# Mutating a nanobody against a Pseudonocardiaceae sensory transduction regulator

The target was a sensory transduction regulator from Pseudonocardiaceae, and the binder was a nanobody (VHH). All structures and outcomes here were computed from models of the interface, not measured.

Target sequence: MNTEAADTAELLSRAREALETYLEVHVDDDGALTFSHNGVPCVIQSTQLAEGLTVLSLTCVVGWDLPDDPAFAAKAAERAGQGLFGTLGVQHAERGLDLTLRYAFPAQGLEISALGTLLMLVVSTASQLRAELT

Starting nanobody: QVQLQESGGGLVQPGGSLRLSCAASGSDSRLYIMGWYRQAPGKQREQVATITRSGGTEYADSVKGRFTISRDNAKNTVYLQMNSLKPEDTAVYYCNALYTSSSGEVVLSWGQGTQVTVSS

Predicted starting complex, target first:
Amino acid sequence: MNTEAADTAELLSRAREALETYLEVHVDDDGALTFSHNGVPCVIQSTQLAEGLTVLSLTCVVGWDLPDDPAFAAKAAERAGQGLFGTLGVQHAERGLDLTLRYAFPAQGLEISALGTLLMLVVSTASQLRAELT
Amino acid sequence: QVQLQESGGGLVQPGGSLRLSCAASGSDSRLYIMGWYRQAPGKQREQVATITRSGGTEYADSVKGRFTISRDNAKNTVYLQMNSLKPEDTAVYYCNALYTSSSGEVVLSWGQGTQVTVSS
């Protein structure tokens, strides 16, 4: 097993262990962690960006079919500026705007409890953003 | 780009059953999560059920015990078995799928919807 595969598998295993105290987490056969929380579909992936730099990447799809107008985009941008953990993105889709919350970070060496706290902060923020903006 | 096509909607009496199907095509991407959402007139689109590739499910409280989601990964198809249907289940039902696009972005795609009407 090469170093990249071992490092990403290790981080995903630790993320799974950390999250399983809070919610049911499922493992895809490519190793990604998948779950839905309060109607928000989420996936956690791991990527090695360089030797010694392996990151976890959490994506939550917060909203869809939102008004495709400048006033809404401005509202979303202002709300994004108030966030602590995660990048709120606005993307054009077939029927309007989609909202995503994305957070990527180097997670090697984090204690399981700290990792779980951080991941749940993002997941909870995604649920809150859905309630506020959709 | 993933394309989703729902089928199986229709008119049914209260207490009846329907089975919805949704086939995904046009993708060599892994479909991490597939789901069913519904939208009644004047209301927001709400989750009904979701299912991961490994079979993990989440249901809305209003449908627990009456609806069952399943998927066939070989056919990239998700199903919704709806039993004990009530008038409040009347809505357009939308299928979705969460996947990584060819550009590397995590994307949620939607079908066009299928009408389910429950009336006496």
């Amino acid at each position: 097993m090469n170093t990249e595969a071992a490092d990403t598998a290790e981080l995903l295993s630790r993320a799974r262990e950390a999250l399983e105290t809070y919610l049911e987490v499922h493992v895809d056969d490519d190793g990604a962690l998948t779950f839905s929380h309060n109607g928000v579909p989420c996936v956690i992936q791991s990527t090695q960006l360089a030797e010694g730099l392996t990151v976890l990447s959490l994506t939550c799809v917060v909203g869809w079919d939102l008004p495709d107008d400048p006033a809404f985009a401005a509202k979303a941008a202002e709300r994004a500026g108030q966030g602590l953990f995660g990048t709120l993105g606005v993307q054009h889709a077939e029927r309007g705007l989609d909202l995503t919350l994305r957070y990527a970070f180097p997670a090697q060496g984090l204690e399981i409890s700290a990792l779980g706290t951080l991941l749940m902060l993002v997941v909870s923020t995604a649920s809150q953003l859905r309630a506020e903006l959709t | 780009q993933v394309q989703l096509q729902e089928s199986g909607g229709g008119l049914v009496q209260p207490g009846g059953s329907l089975r919805l199907s949704c086939a995904a095509s046009g993708s060599d991407s892994r479909l991490y999560i597939m789901g069913w959402y519904r939208q009644a007139p004047g209301k927001q689109r709400e989750q009904v059920a979701t299912i991961t590739r490994s079979g993990g499910t989440e249901y809305a409280d209003s449908v627990k015990g009456r609806f069952t989601i399943s998927r066939d990964n070989a056919k990239n198809t998700v199903y919704l078995q709806m039993n004990s249907l009530k008038p409040e289940d009347t809505a357009v039902y939308y299928c979705n799928a969460l996947y990584t696009s060819s550009s590397g972005e995590v994307v949620l795609s939607w079908g066009q919807g299928t009408q389910v009407t429950v009336s006496s």

Residues are numbered sequentially along each chain, not by an antibody scheme.

The starting design lay across the target's strands. At the centre, binder I33, L98, V106 and L108 covered a largely nonpolar patch around target P41, V43 and V61. On one side, binder R30, Y32 and R53 met the acidic target residues D28, D29 and D30. On the other, the nanobody's framework residues Y37, R45 and W110 gathered around target W64.

## 1. T52V/L98I

T52V/L98I was predicted to improve binding. In CDR2, valine kept threonine's contact with target H26 but lost T34. In CDR3, isoleucine stayed against target P41 and exchanged V43 for V61. Elsewhere, binder E58 gained a hydrogen bond to target S36, while contacts with target F35 and G39 disappeared. Isoleucine's shape may suit the nonpolar patch, although neither mutation was tested alone. Both were carried forward.

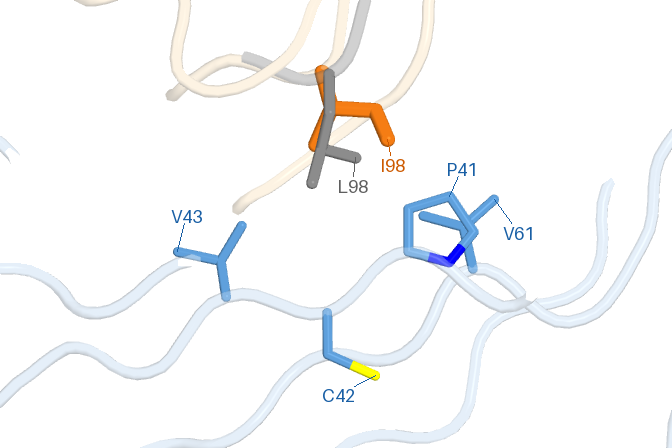
L98I beside target P41, V43 and V61, with the old side chain gray, the new one orange and target residues blue. Dashes in these pictures mark polar contacts in a single prediction; the text goes by what most predictions agree on, which may be fewer bonds.

## 2. V52T/T100S

The predicted effect of V52T/T100S was neutral. The restored threonine rested against target H26 as valine had. In CDR3, serine hydrogen-bonded to target Q45, which T100 had only grazed, while binder R30 lost its salt bridge to target D28. Both swaps are conservative, which may explain the tolerance. Neither was kept.

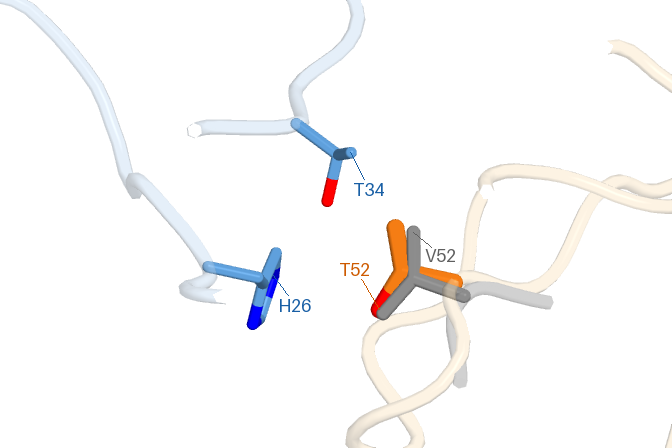
V52T with target H26 and T34.

## 3. L108Q

Predicted affinity rose with L108Q. This CDR3 side chain shifted from target W64 to V61, while binder R45 settled against W64 and binder I33 lost contact with target P41. A flexible, polar glutamine may suit the edge of the nonpolar patch, though the contacts offer no clear cause. This variant became the best design so far.

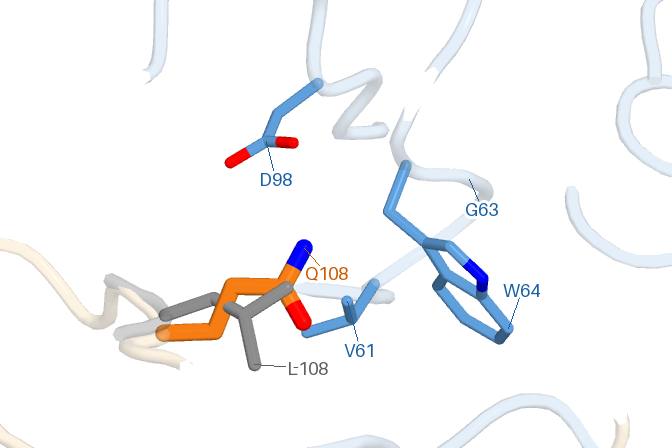
L108Q among target V61, W64 and D98.

## 4. R30K/T100S

R30K/T100S left predicted affinity about the same. In CDR1, lysine gave up arginine's salt bridges to target D28 and D30, and S100 only brushed target Q45, like the threonine before it. Meanwhile, binder E105 gained a salt bridge to target R102. Either the gains offset the losses or the R30 salt bridges contributed little. The pair was set aside.

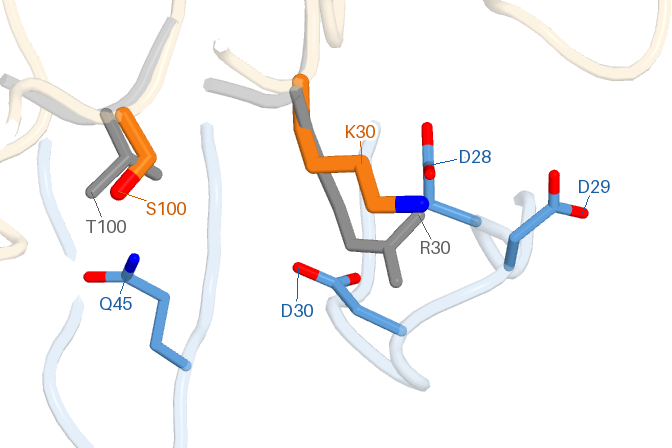
R30K/T100S with target D28, D29, D30 and Q45.

## 5. V106G

V106G was predicted to be strongly deleterious. The CDR3 valine had nestled against target V43, Q45 and T59, whereas glycine retained only the backbone hydrogen bond to target R102. Removing the side chain probably left a gap over the strands and loosened the loop. New contacts elsewhere did not compensate, and valine stayed.

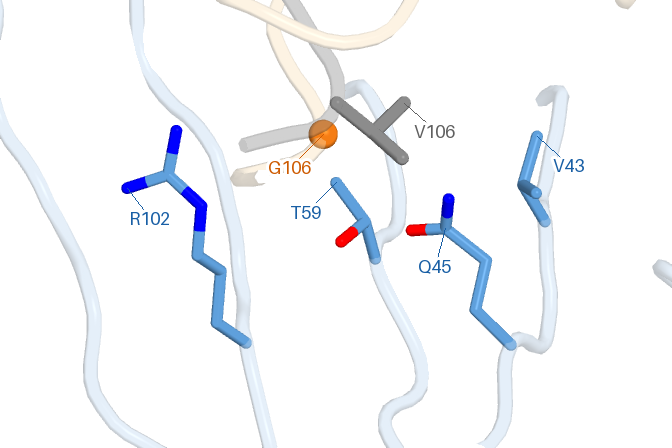
V106G facing target V43, Q45, T59 and R102.

## 6. S54D/E58G

The CDR2 pair S54D/E58G had a positive predicted effect. Serine had hardly reached target H26, but aspartate lay against it and formed a hydrogen bond. Glycine gave up the bond from E58 to target S36. Farther away, binder I33 regained target P41, and binder R45 added a backbone hydrogen bond to target W64. A carboxylate is a good partner for histidine, but either mutation could account for the gain. Both joined the best design so far.

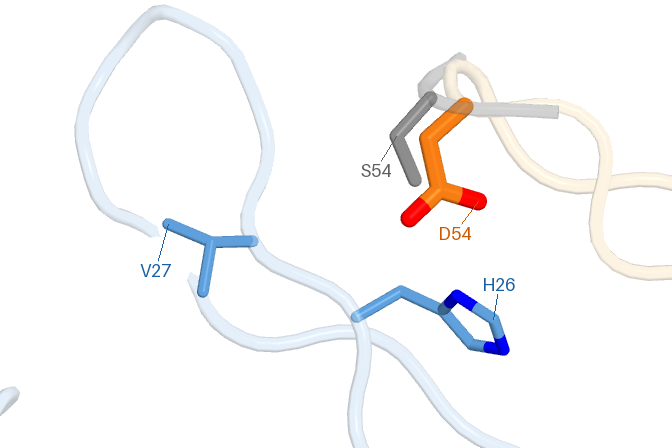
S54D next to target H26 and V27.

## 7. R53L/I98P

With R53L/I98P, predicted affinity fell sharply, and the nanobody could not be placed reliably on the target. R53 in CDR2 had formed salt bridges with target D28 and D29, and I98 had covered target P41 and V61. Leucine cannot pair with those charges, and proline may distort the base of CDR3. Either could explain the loss, and both were discarded.

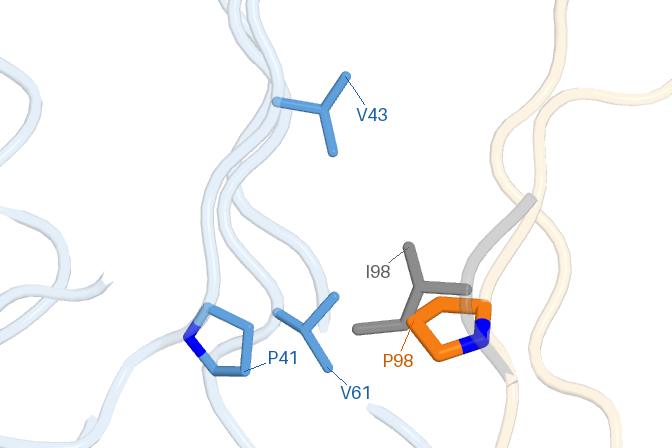
I98P laid onto the earlier design's pose, near target P41, V43 and V61.

## 8. I33A/I98M

I33A/I98M was predicted to impair binding severely, leaving no dependable binding mode. I33 in CDR1 had contacted target T34 and shared target P41 with binder I98. Alanine may have been too small to fill that space, or methionine may have fitted poorly; this variant alone could not tell the two apart. Both isoleucines were retained.

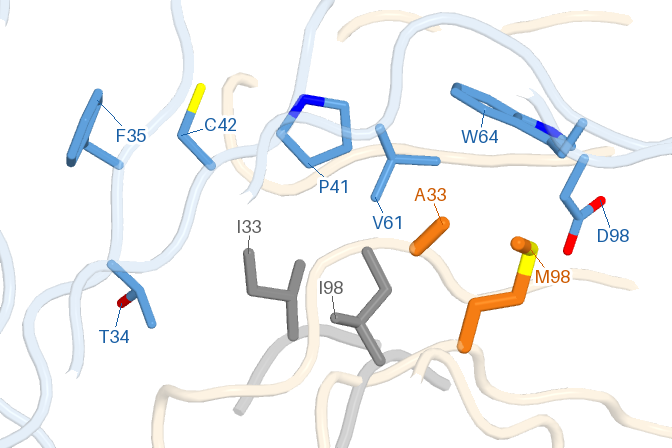
I33A/I98M amid target T34, P41, V61 and W64.

## 9. D54E/T100G

D54E/T100G was predicted to be neutral. Glutamate preserved the hydrogen bond to target H26 and, being longer, also reached the backbone of target V27. Glycine lost the bond that T100 made to target Q45 in the best design so far, and binder Q108 lost a contact with target D98. These changes may have cancelled out, and the variant was not adopted.

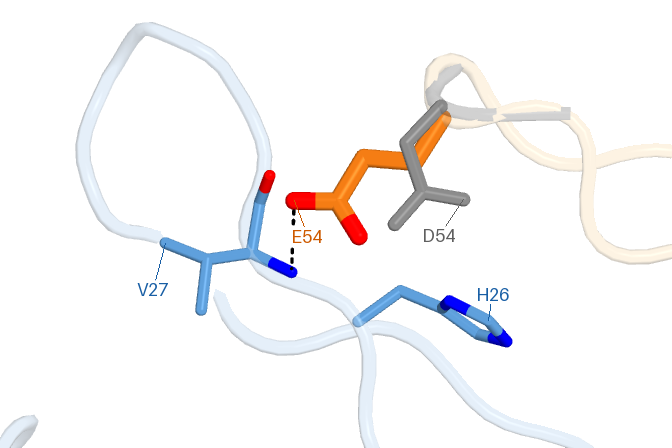
D54E alongside target H26 and V27.

## 10. G56S

The predicted effect of G56S was negative. Serine formed a hydrogen bond with target H26, which the CDR2 glycine had scarcely met, so the contacts do not explain the decline. The loop may need a backbone conformation that glycine adopts more easily. G56 was kept.

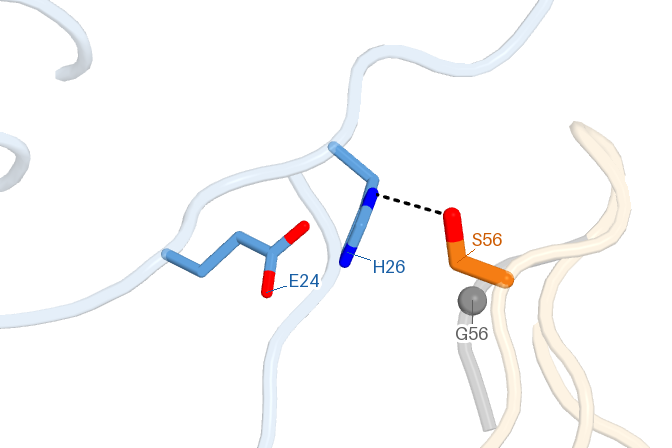
G56S near target E24 and H26.

## 11. I33L/D54S

Predicted affinity dropped steeply with I33L/D54S. Leucine only skimmed target T34 and P41, where isoleucine had packed, and serine lost the hydrogen bond to target H26. Framework hydrogen bonds to target W64 and G39 also vanished, suggesting a wider disturbance. Branching at position 33 may matter, but its effect was not separated from that of D54S. Neither mutation went forward.

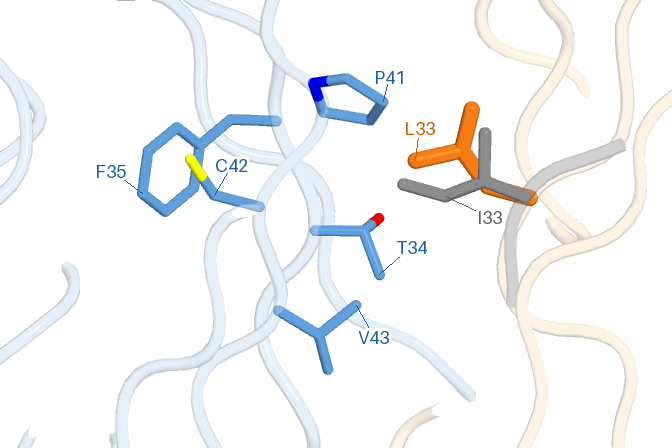
I33L with target T34, F35, P41 and V43.

## 12. E105Q

E105Q made little difference to predicted binding. The CDR3 glutamate had formed a salt bridge with target R102, whereas the uncharged glutamine made only marginal contact. That ion pair seems dispensable, perhaps because water competes for both charges. The best design so far was unchanged.

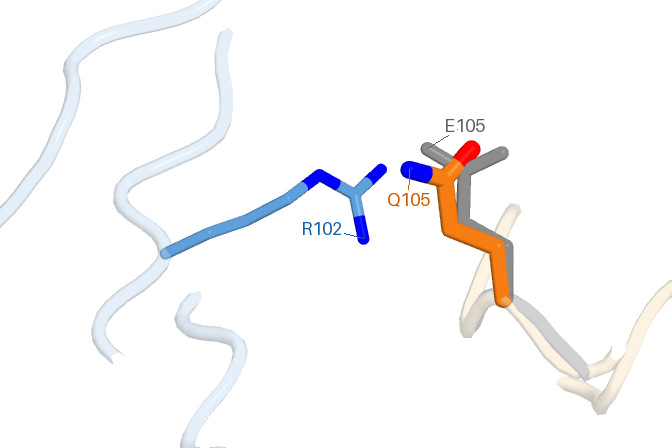
E105Q opposite target R102.

## 13. S29Y/I98F

S29Y/I98F had a strongly negative predicted effect, and the nanobody's placement became uncertain. S29 in CDR1 had made no consistent target contact, while I98 had sat against target P41 and V61. A rigid aromatic ring may have crowded that central site, although tyrosine could also have disturbed CDR1. The variant was dropped.

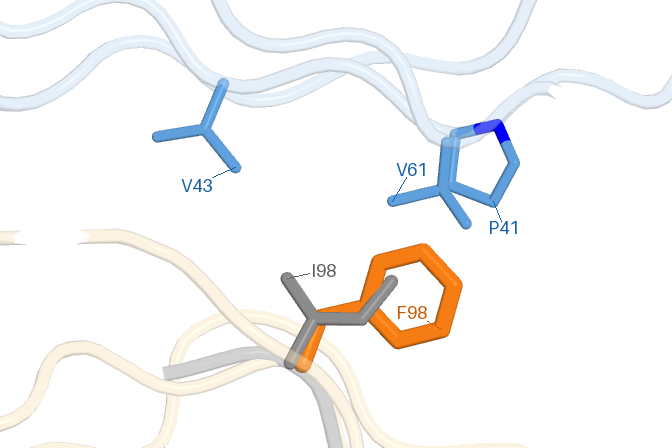
I98F beside target P41, V43 and V61.

## 14. L31I/V52M

Predicted affinity held roughly steady with L31I/V52M. Residue 31 in CDR1 remained at the fringe of target D28. Methionine kept valine's contact with target H26 and extended to T34 and F35, while binder R53 lost its packing against target D29. Position 52 appeared to have room for a longer side chain without clear benefit, and neither mutation was retained.

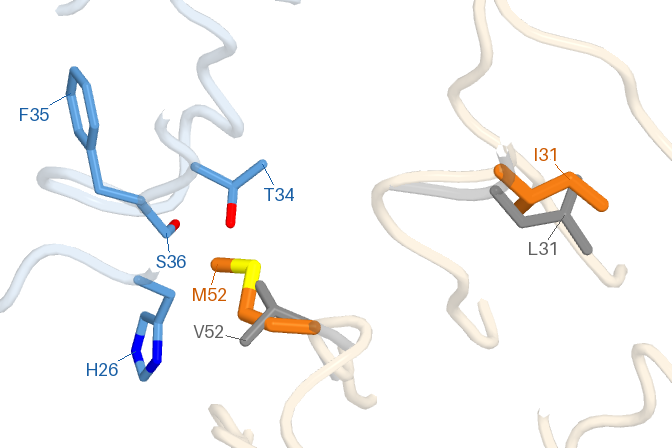
L31I/V52M with target H26, T34, F35 and S36.

## 15. Y32D/I33R

The CDR1 pair Y32D/I33R was predicted to be highly deleterious, and no trustworthy complex emerged. Y32 had spanned target D28, D30, A32, T34 and V43, with hydrogen bonds to D30 and Q45. Aspartate would remove that ring and bring negative charge to an acidic surface, while arginine would put a charge where I33 had met target T34 and P41. Either could be costly, and both were rejected.

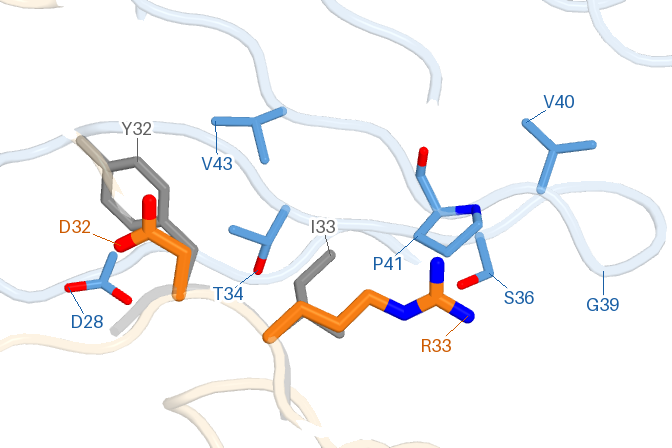
Y32D/I33R laid onto the earlier design's pose, with target D28, T34, P41 and V43.

## 16. I33Q

I33Q was predicted to weaken binding greatly. Glutamine lost isoleucine's packing against target T34 and P41, making only glancing contact with S36 and P41. As with I33L/D54S, framework hydrogen bonds to target W64 and G39 disappeared. This single mutation suggests that a close nonpolar fit at position 33 helps seat the whole nanobody. Isoleucine remained.

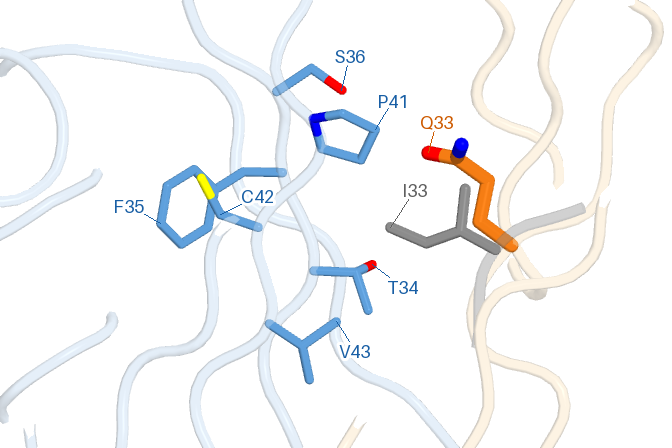
I33Q among target T34, S36, P41 and V43.

## 17. I98M

On its own, I98M was predicted to be neutral. Methionine maintained contact with target P41 and V61 and added V43, plausibly because its flexible chain adapts to the patch. This points to I33A as the likelier cause of the loss in variant 8. The mutation was not carried forward.

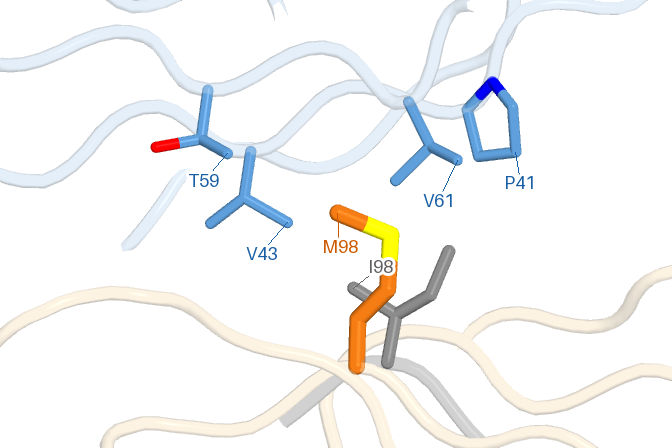
I98M facing target P41, V43, T59 and V61.

## The final design and what the predictions favor

The best design overall was variant 6, carrying T52V/S54D/E58G/L98I/L108Q. Its predicted binding was far better than the starting design's, and its interface was modelled with confidence.

Final nanobody: QVQLQESGGGLVQPGGSLRLSCAASGSDSRLYIMGWYRQAPGKQREQVATIVRDGGTGYADSVKGRFTISRDNAKNTVYLQMNSLKPEDTAVYYCNAIYTSSSGEVVQSWGQGTQVTVSS

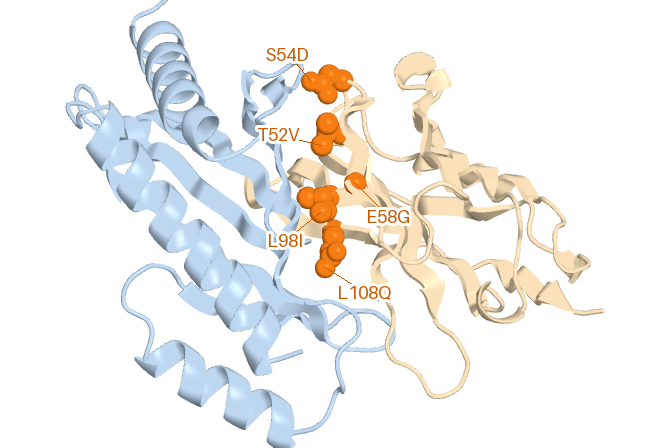
The final complex, with the target pale blue, the binder pale orange and side chains that differ from the start as orange spheres.

The predictions favor a binder that closely covers target P41, V43 and V61 with aliphatic side chains: isoleucine at 33, isoleucine or methionine at 98, and valine at 106. Around this core they favor polar partners. Binder Q108 ended up hydrogen-bonded to target D98, and either aspartate or glutamate at 54 engaged target H26.

Binder Y32 and R53 complemented the target's acidic stretch and look worth preserving, though neither was mutated alone. The framework residues around target W64 were never varied. Binder positions 30, 31, 52, 100 and 105 tolerated the substitutions tried.

The predictions argue against replacing I33, removing the side chain at 106 or giving G56 a serine. Less certainly, they disfavor proline or an aromatic ring at 98. Extra hydrogen bonds at the rim did not reliably raise predicted affinity, so the fit of the nonpolar core comes first.